# Designing a minibinder against a LytTr domain

The target is a LytTr DNA-binding domain protein from Prevotellaceae.

Target sequence: MQSKYILSSQSTKVMEPNENARRIETIRKDRFIYVNSDYKLVQICLDDILFIMGQKDYVRFFLDGGKKSVLCLMNMKKLEEFLPHEEFKRVHRSYIVNMAKVRLIDRFRLAFGDTFIPISDTYKEEIQDYIDAHTLQ

Starting binder: MSKEEKVEILKELLRELFESRRMRRLARNYKIYFALQDLLFDLAEELGLEDAFDELFDFLFELFEEFDDDDDDDDDYFQ

This is the structural model for those sequences.
């Protein structure tokens, strides 16, 4: 038996650092992901995502344009790693926000219509730096 | 009344609210949950509890998660 079959099987089960970096760049370039929701692969366009709410072992994507939210078995840490950091910011242990979709910020809350997402103290400095970098004085 | 006492009163009010199975079912509607979150923010601000926002929001979210898992679609609660 060729040892390369064993290495190939092991490589498939272990996430390679190069594979993660390539996947991150693919998502950044192509601007969509597929997620497993209710045993189906659902395509989510990054530009449709308003924010993401963590619910124990699940995340819920809240989408622009009145679209139904998408519930997916995934952890917030993985999602934070793979989404483009230029606009997707973790603002709370329970929330990742597409900052490109935030039209109003008030007293460390990010507004999406009538819904406000709080920024926890842990993330306030990073989010303030982001706000400052985009603020014209 | 101290800020710590006010925080504990708010937590107790939230806990009592979520003891109602009807309220827990309503809060599964994310518009209602986000409205509760916004009302808590306004109330905490009015009470001068800005330094406790994280604590209060975390408590509300833990109630939401705790009872969401325990609130199966059991016909016993809708009889």
């Amino acid at each position: 038996m060729q040892s390369k079959y064993i290495l190939s099987s092991q490589s498939t089960k272990v996430m390679e650092p190069n594979e993660n970096a390539r996947r991150i760049e693919t998502i950044r370039k192509d601007r969509f992901i597929y997620v497993n929701s209710d045993y189906k692969l659902v395509q989510i366009c990054l530009d449709d995502i308003l924010f993401i709410m963590g619910q124990k072992d699940y995340v819920r994507f809240f989408l622009d344009g009145g679209k139904k939210s998408v519930l997916c078995l995934m952890n917030m840490k993985k999602l934070e790693e793979f989404l483009p950091h230029e606009e997707f910011k973790r603002v709370h242990r329970s929330y990742i926000v597409n900052m490109a979709k935030v039209r109003l910020i008030d007293r460390f809350r990010l507004a999406f219509g009538d819904t406000f997402i709080p920024i926890s103290d842990t993330y306030k400095e990073e989010i303030q730096d982001y706000i400052d970098a985009h603020t014209l004085q | 009344m101290s800020k710590e006492e006010k925080v504990e009163i708010l937590k107790e009010l939230l806990r009592e609210l979520f003891e109602s199975r009807r309220m827990r079912r309503l809060a599964r509607n994310y518009k209602i949950y986000f409205a509760l979150q916004d009302l808590l923010f306004d109330l905490a601000e009015e009470l001068g509890l800005e330094d406790a926002f994280d604590e209060l929001f975390d408590f509300l979210f833990e109630l939401f998660e705790e009872f969401d898992d325990d609130d199966d679609d059991d016909d016993d609660y809708f009889q």

All structures and binding effects here are computed rather than measured, and they may be mistaken.

## Helix 3 and its neighbours

Step 1 combines Y30N, F34Y and E65D. Binder Tyr30 hydrogen-bonds to target Gln55 and Arg60, Phe34 nestles among target Phe51, Phe62, Tyr95 and Thr115, and Glu65 holds the target's Lys56 backbone. With these replacements, the binder is predicted to bind far worse. No reliable pose emerges. A hydroxyl may suit Phe34's largely nonpolar pocket poorly, though no replacement is isolated.

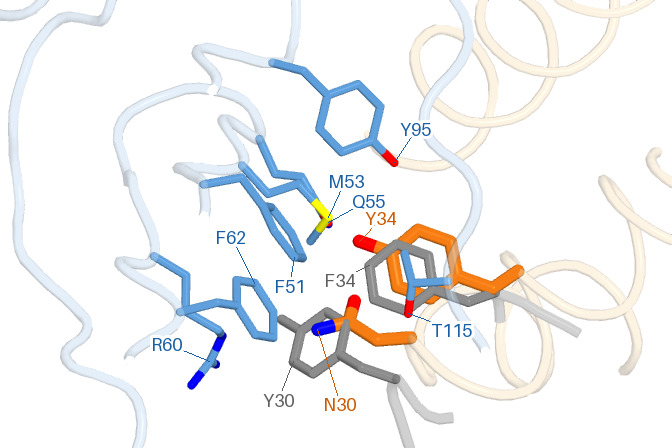
F34Y and Y30N near target Phe51, Arg60 and Phe62, with old side chains gray, new ones orange and target residues blue. Each close-up shows one of several predicted models, with close polar atoms joined by dashes; some don't hold up in repeat predictions, and the text doesn't count them.

Step 2 makes F34K, Q37A, F41I and E65N. Besides positions 34 and 65, this involves binder Gln37, bonded to the target's Phe116 backbone, and Phe41, lying against target Arg107 and Arg109. The modelled grip loosens greatly. The binder cannot be placed with confidence; burying lysine's charge among aromatic rings is one plausible cost.

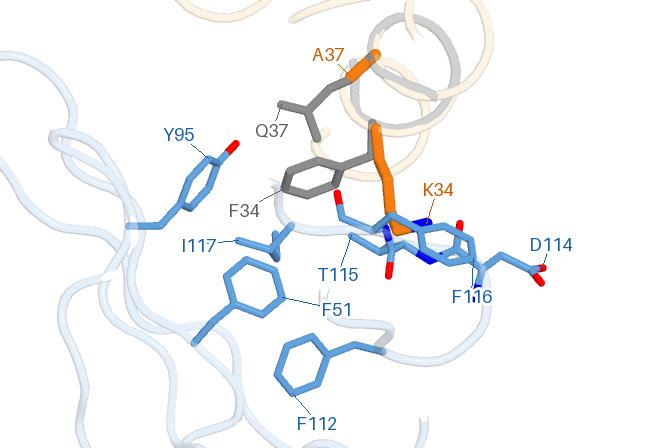
F34K and Q37A, overlaid on the parent's pose, near target Phe51, Tyr95 and Phe116.

Step 3 is D38N, at a binder aspartate that forms a salt bridge with target Arg109. Per the model, it probably boosts affinity, and it enters the parent sequence. Asn38 hydrogen-bonds to the target's Asp114 backbone, while binder Phe34 reaches target Ile117. An amide can donate a hydrogen bond, unlike a carboxylate, and may sit more comfortably beside an acidic residue.

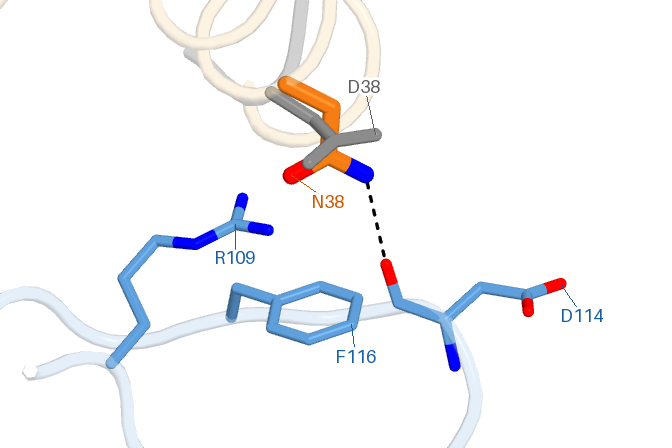
D38N beside target Arg109, Asp114 and Phe116.

Step 4, N38Q, lengthens the side chain bonded to target Asp114. Carrying it, the binder is expected to bind worse than the parent sequence. Gln38 rests on target Phe116 and loses the hydrogen bond, suggesting that the amide's reach matters.

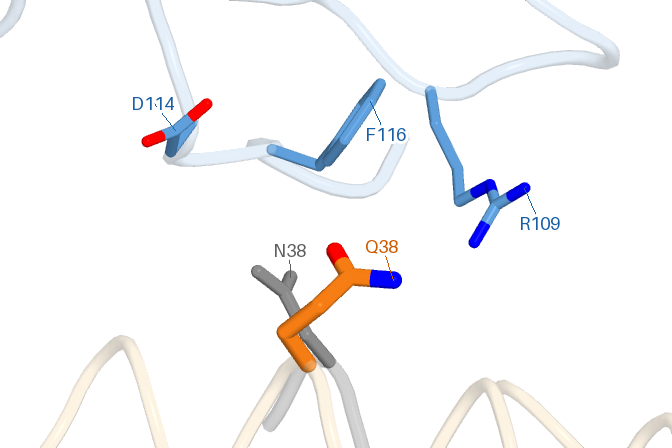
N38Q beside target Asp114 and Phe116.

Step 5 tries Q37Y, D58W and D69Q. Binder Gln37 touches target Phe116 and Pro118, Asp58 hydrogen-bonds to target His92, and Asp69 pairs with target Lys56. Against the parent sequence, predicted binding is much weaker. No dependable pose is found, perhaps because two bulky rings crowd sites that held smaller polar groups.

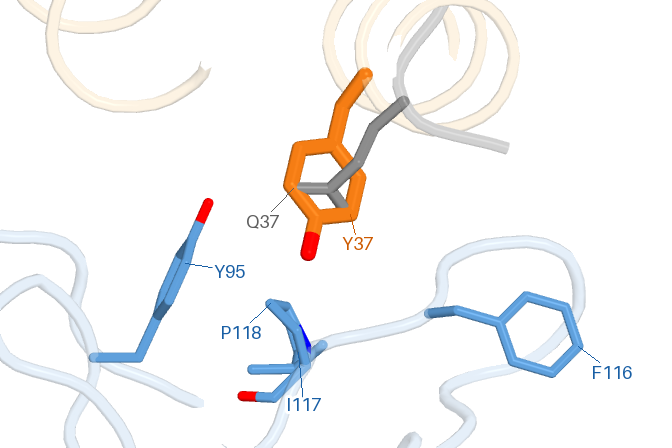
Q37Y near target Tyr95, Phe116 and Pro118.

## Helix 4 and the loop beyond it

Step 6 brings N38H, F61L and D69V. Binder Asn38 and Asp69 engage target Asp114 and Lys56, while Phe61 covers target Met53 and Ser94. Here the replacements lower computed binding. His38 keeps the backbone bond, but Leu61 only grazes the target and Val69 cannot form a salt bridge. Either loss could contribute.

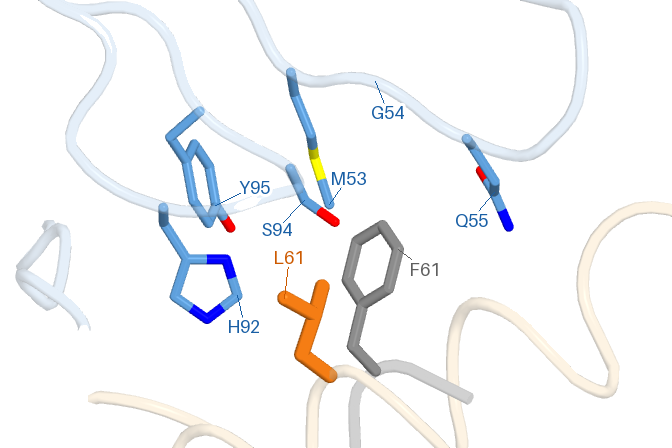
F61L near target Met53, His92 and Ser94.

Step 7 makes F61M, D70P and D72P, changing the binder's ring over target Met53 and two loop aspartates without lasting contacts. If these are made, the binder is predicted to bind better, so all three are kept. Met61 still meets target Met53. Pro70 lies against target Gln55, Tyr58 and Leu71, and Pro72 against that same leucine. Binder Asp71 and Asp74 now engage target Arg60. The prolines may stiffen the loop while supplying nonpolar surface, though credit belongs to the set.

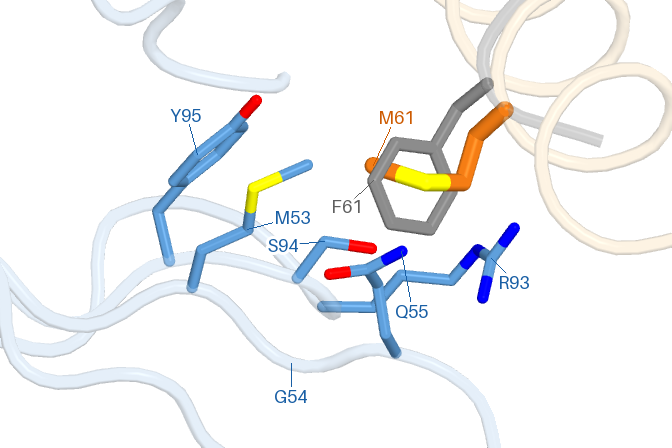
F61M near target Met53, Ser94 and Tyr95.

Step 8 combines F34I, F53Y, D54E and P72Q. Binder Phe34 fills its pocket, Phe53 skims target Pro118, Asp54 meets target Ser120 and Asp121, and Pro72 touches target Lys68 and Leu71. The predicted grip loosens sharply, and the pose shifts. Tyr53 gains a hydrogen bond to target Arg109 and Glu54 keeps its partners, but Gln72 lets go and Ile34 retains only target Phe62 and Thr115. An underfilled pocket is a likely contributor.

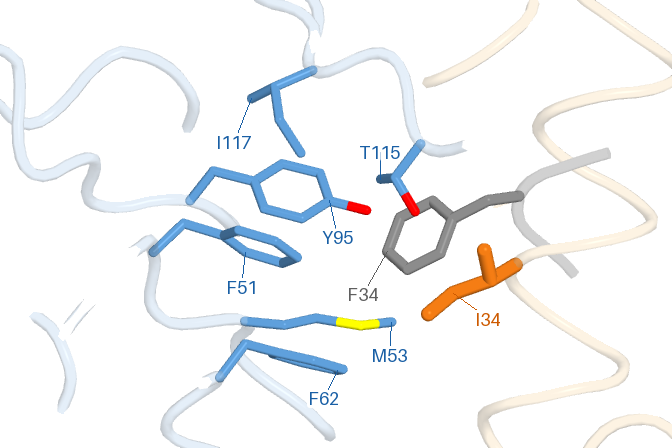
F34I among target Phe51, Phe62, Tyr95 and Thr115.

## Charged and polar contacts

Step 9, E45D, shortens the binder acid paired with target Arg107. The model suggests that affinity is essentially unaltered, and the parent sequence stays. Asp45 preserves the salt bridge, presumably because the flexible arginine accommodates either length.

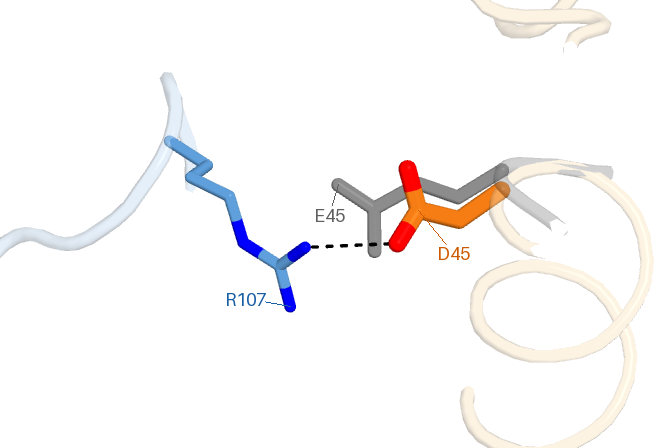
E45D opposite target Arg107.

Step 10 joins E45D to Q37H and D71N. Binder Glu45 pairs with target Arg107, Gln37 bonds to the target's Phe116 backbone, and Asp71 uses its own backbone to hold target Arg60. This variant is predicted to bind worse than the parent sequence. Asp45 and Asn71 keep those links, whereas His37 touches target Pro118 without the hydrogen bond. Since E45D alone is neutral, suspicion falls on that lost bond or the charge removed at 71.

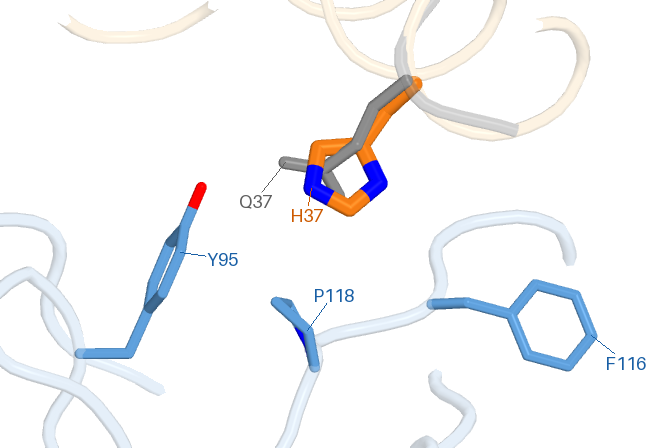
Q37H near target Tyr95, Phe116 and Pro118.

Step 11 makes D68I, D69E and D74A. Binder Asp68 brushes target Lys56, Asp69 pairs with it, and Asp74 pairs with target Arg60. Compared with the parent sequence, modelled binding is stronger, and the trio is carried forward. The Ile68 backbone bonds to target Gln55, Glu69 keeps its salt bridge, and Ala74 gives one up. Thinning the crowded negative charge may help the loop settle.

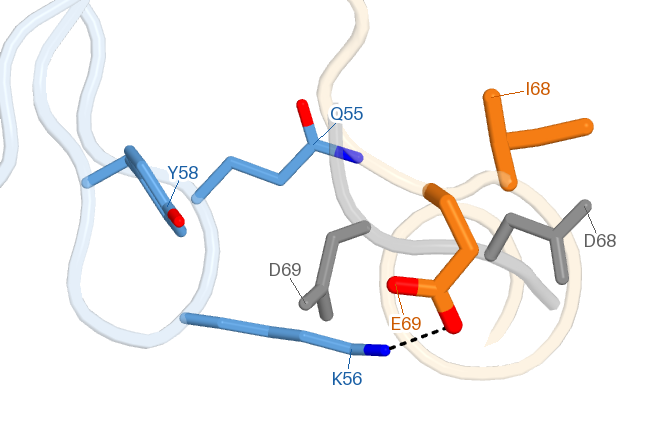
D69E and D68I near target Gln55, Lys56 and Tyr58.

## Around target Met53 and Gln55

Step 12 tries F34V, E62R, F64P and E65N. Binder Phe34 occupies its pocket, Glu62 grazes target Arg93, Phe64 covers target Met53 and Gln55, and Glu65 holds target Lys56. Here predicted binding falls steeply. No trustworthy pose remains, and several causes are possible: valine is small for the pocket, arginine faces a like charge, and proline disrupts helices.

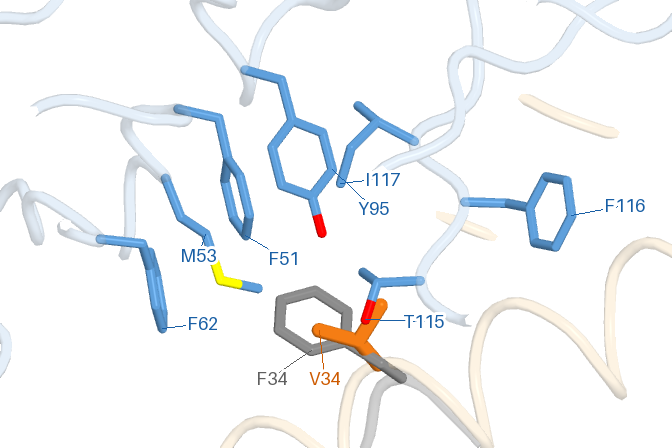
F34V among target Phe51, Met53, Phe62 and Tyr95.

Step 13 combines F64N, E69Q, P70Y and Q79H. Binder Phe64 and Pro70 both press on target Gln55, Glu69 pairs with target Lys56, and Gln79 skims target Gly66. If these are made, the binder is expected to bind much worse. Asn64 and Gln69 scarcely reach the target, His79 has no stable partner, and Tyr70 keeps only target Tyr58. Losing neighbouring contacts together probably unseats the start of the loop.

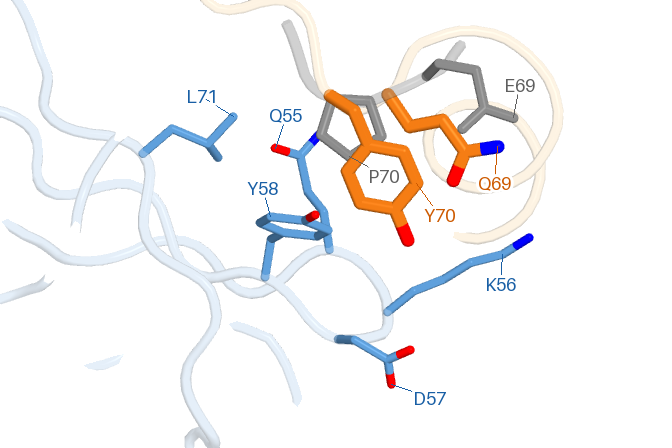
P70Y and E69Q near target Gln55, Lys56, Tyr58 and Leu71.

Step 14 makes R21E, R25K, Y30N and E62D. Binder Arg21 and Arg25 have no persistent contacts, Tyr30 touches target Met53, Gln55, Arg60 and Phe62, and Glu62 grazes target Arg93. The computed grip tightens, giving a new parent sequence. Asp62 forms a salt bridge with target Arg93, a possible source of the gain, while positions 21 and 25 remain unengaged. Asn30 touches only target Phe62, so the tyrosine's hydrogen bonds appear dispensable here, and Y30N need not explain step 1.

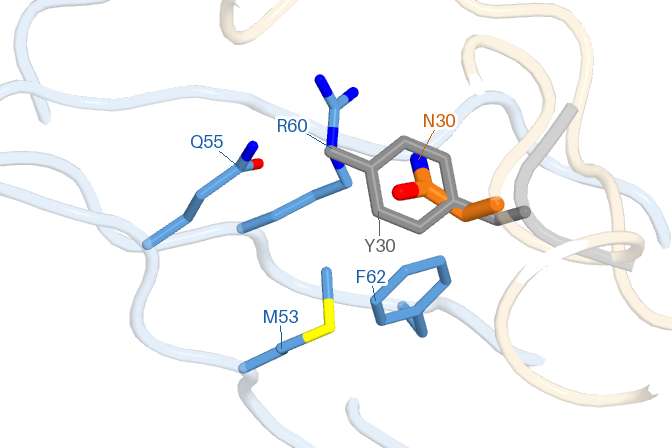
Y30N near target Met53, Gln55, Arg60 and Phe62.

Step 15 is M61H, where the binder's methionine rests on target Met53 and Ser94. Per the model, affinity probably changes little, and Met61 stays. His61 keeps both contacts and adds hydrogen bonds to target Ser94 and the Gly54 backbone. These may merely repay the cost of stripping water from a polar ring.

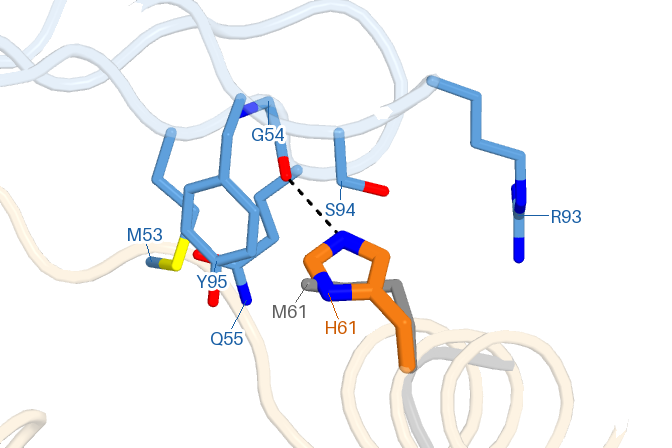
M61H near target Met53, Gly54 and Ser94.

## The binder's tail

Step 16, Y77E, replaces a binder ring lying along target Gly66, Lys67 and Lys68. Carrying it, the binder is predicted to bind like the parent sequence, which is retained. Glu77 touches the same residues, so an aromatic ring seems unnecessary there.

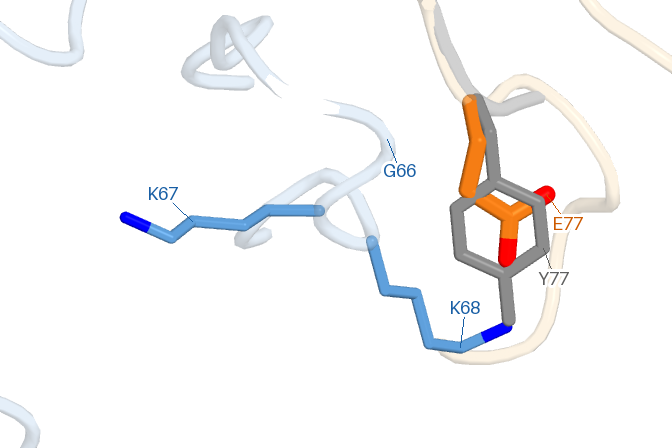
Y77E along target Gly66, Lys67 and Lys68.

Step 17 tries F41Y, F64H and P70D. Binder Phe41 lies on target Arg107 and Arg109, Phe64 on target Gln55, and Pro70 on target Gln55, Tyr58 and Leu71. Relative to the parent sequence, computed binding is far weaker. Tyr41 gains a bond to the target's Arg107 backbone, but His64 hardly touches and Asp70 disengages. The loop also loses links to target Gln55, Arg60 and Lys68, consistent with Pro70 organizing it.

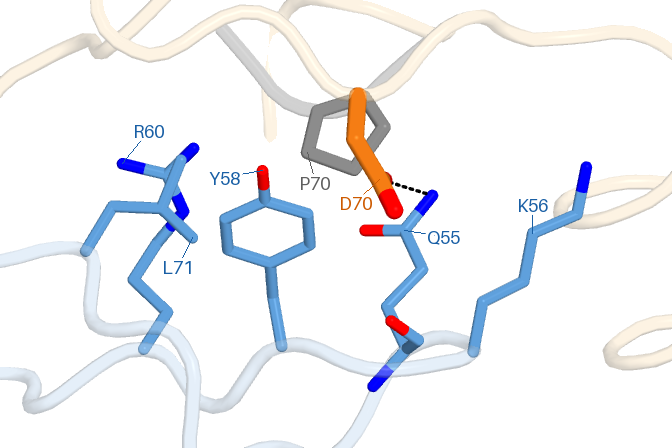
P70D near target Gln55, Tyr58, Arg60 and Leu71.

Step 18 combines N38A, D71S, Y77W and F78M. Binder Asn38, Asp71 and Tyr77 engage target Asp114, Arg60 and the Gly66–Lys68 stretch, respectively. Phe78 sits among target Leu50, Phe51, Phe62, Phe112 and Thr115. Here the replacements reduce predicted binding. Ser71 keeps its backbone bond, but Ala38 and Trp77 lose contact, and Met78 touches only target Phe62. Poorer filling of that hydrophobic patch may share the blame.

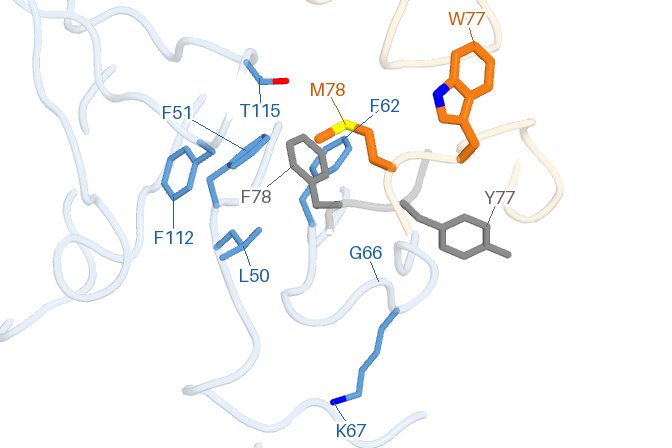
F78M and Y77W near target Leu50, Phe51, Phe62, Gly66 and Phe112.

Step 19 is E69W, at the binder's salt bridge to target Lys56. If it is made, the binder is predicted to bind far worse. Trp69 moves onto target Met53 and Gln55, the pose shifts, and binder Phe64 and Glu65 lose their packing on that glutamine. The large ring apparently displaces its neighbours while also forfeiting the charge pair.

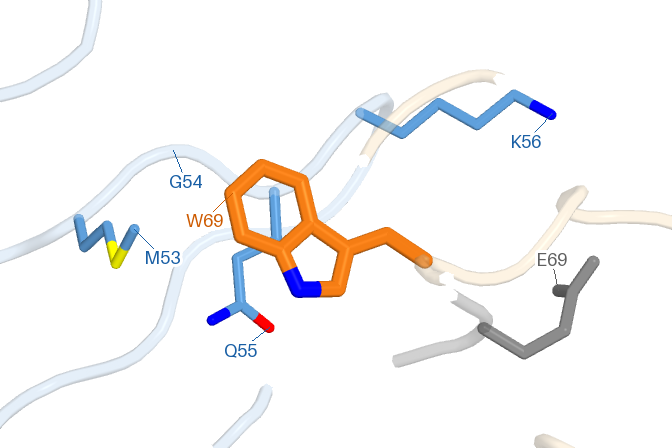
E69W near target Met53, Gln55 and Lys56.

## What the target wants

The best design comes from step 14 and includes the replacements of steps 3, 7 and 11. It has a confidently modelled interface and is predicted to bind far better than the starting binder.

Final sequence: MSKEEKVEILKELLRELFESERMRKLARNNKIYFALQNLLFDLAEELGLEDAFDELFDFLMDLFEEFIEPDPDADDYFQ

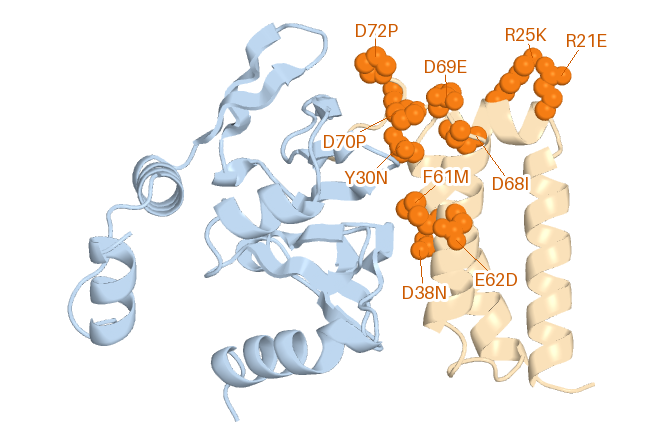
The final complex, with the target pale blue, the binder pale orange and side chains that differ from the start as orange spheres.

The predictions favor phenylalanines at binder positions 34 and 78, against the hydrophobic surface around target Phe51 and Phe62, with Phe64 and Pro70 on target Gln55 and Pro72 on target Leu71. These preferences are inferred from combined replacements, as is Gln37 for the target's Phe116 backbone and an acid at 62 for target Arg93.

Single replacements give firmer guidance. The predictions favor asparagine at binder position 38 over aspartate or glutamine, and glutamate over tryptophan at 69, facing target Lys56. Position 45 accepts either acid opposite target Arg107, position 61 methionine or histidine, and position 77 tyrosine or glutamate.

The models argue against shrinking the hydrophobic anchors or making them polar, putting bulk at 69, and returning the loop to an unbroken run of aspartates.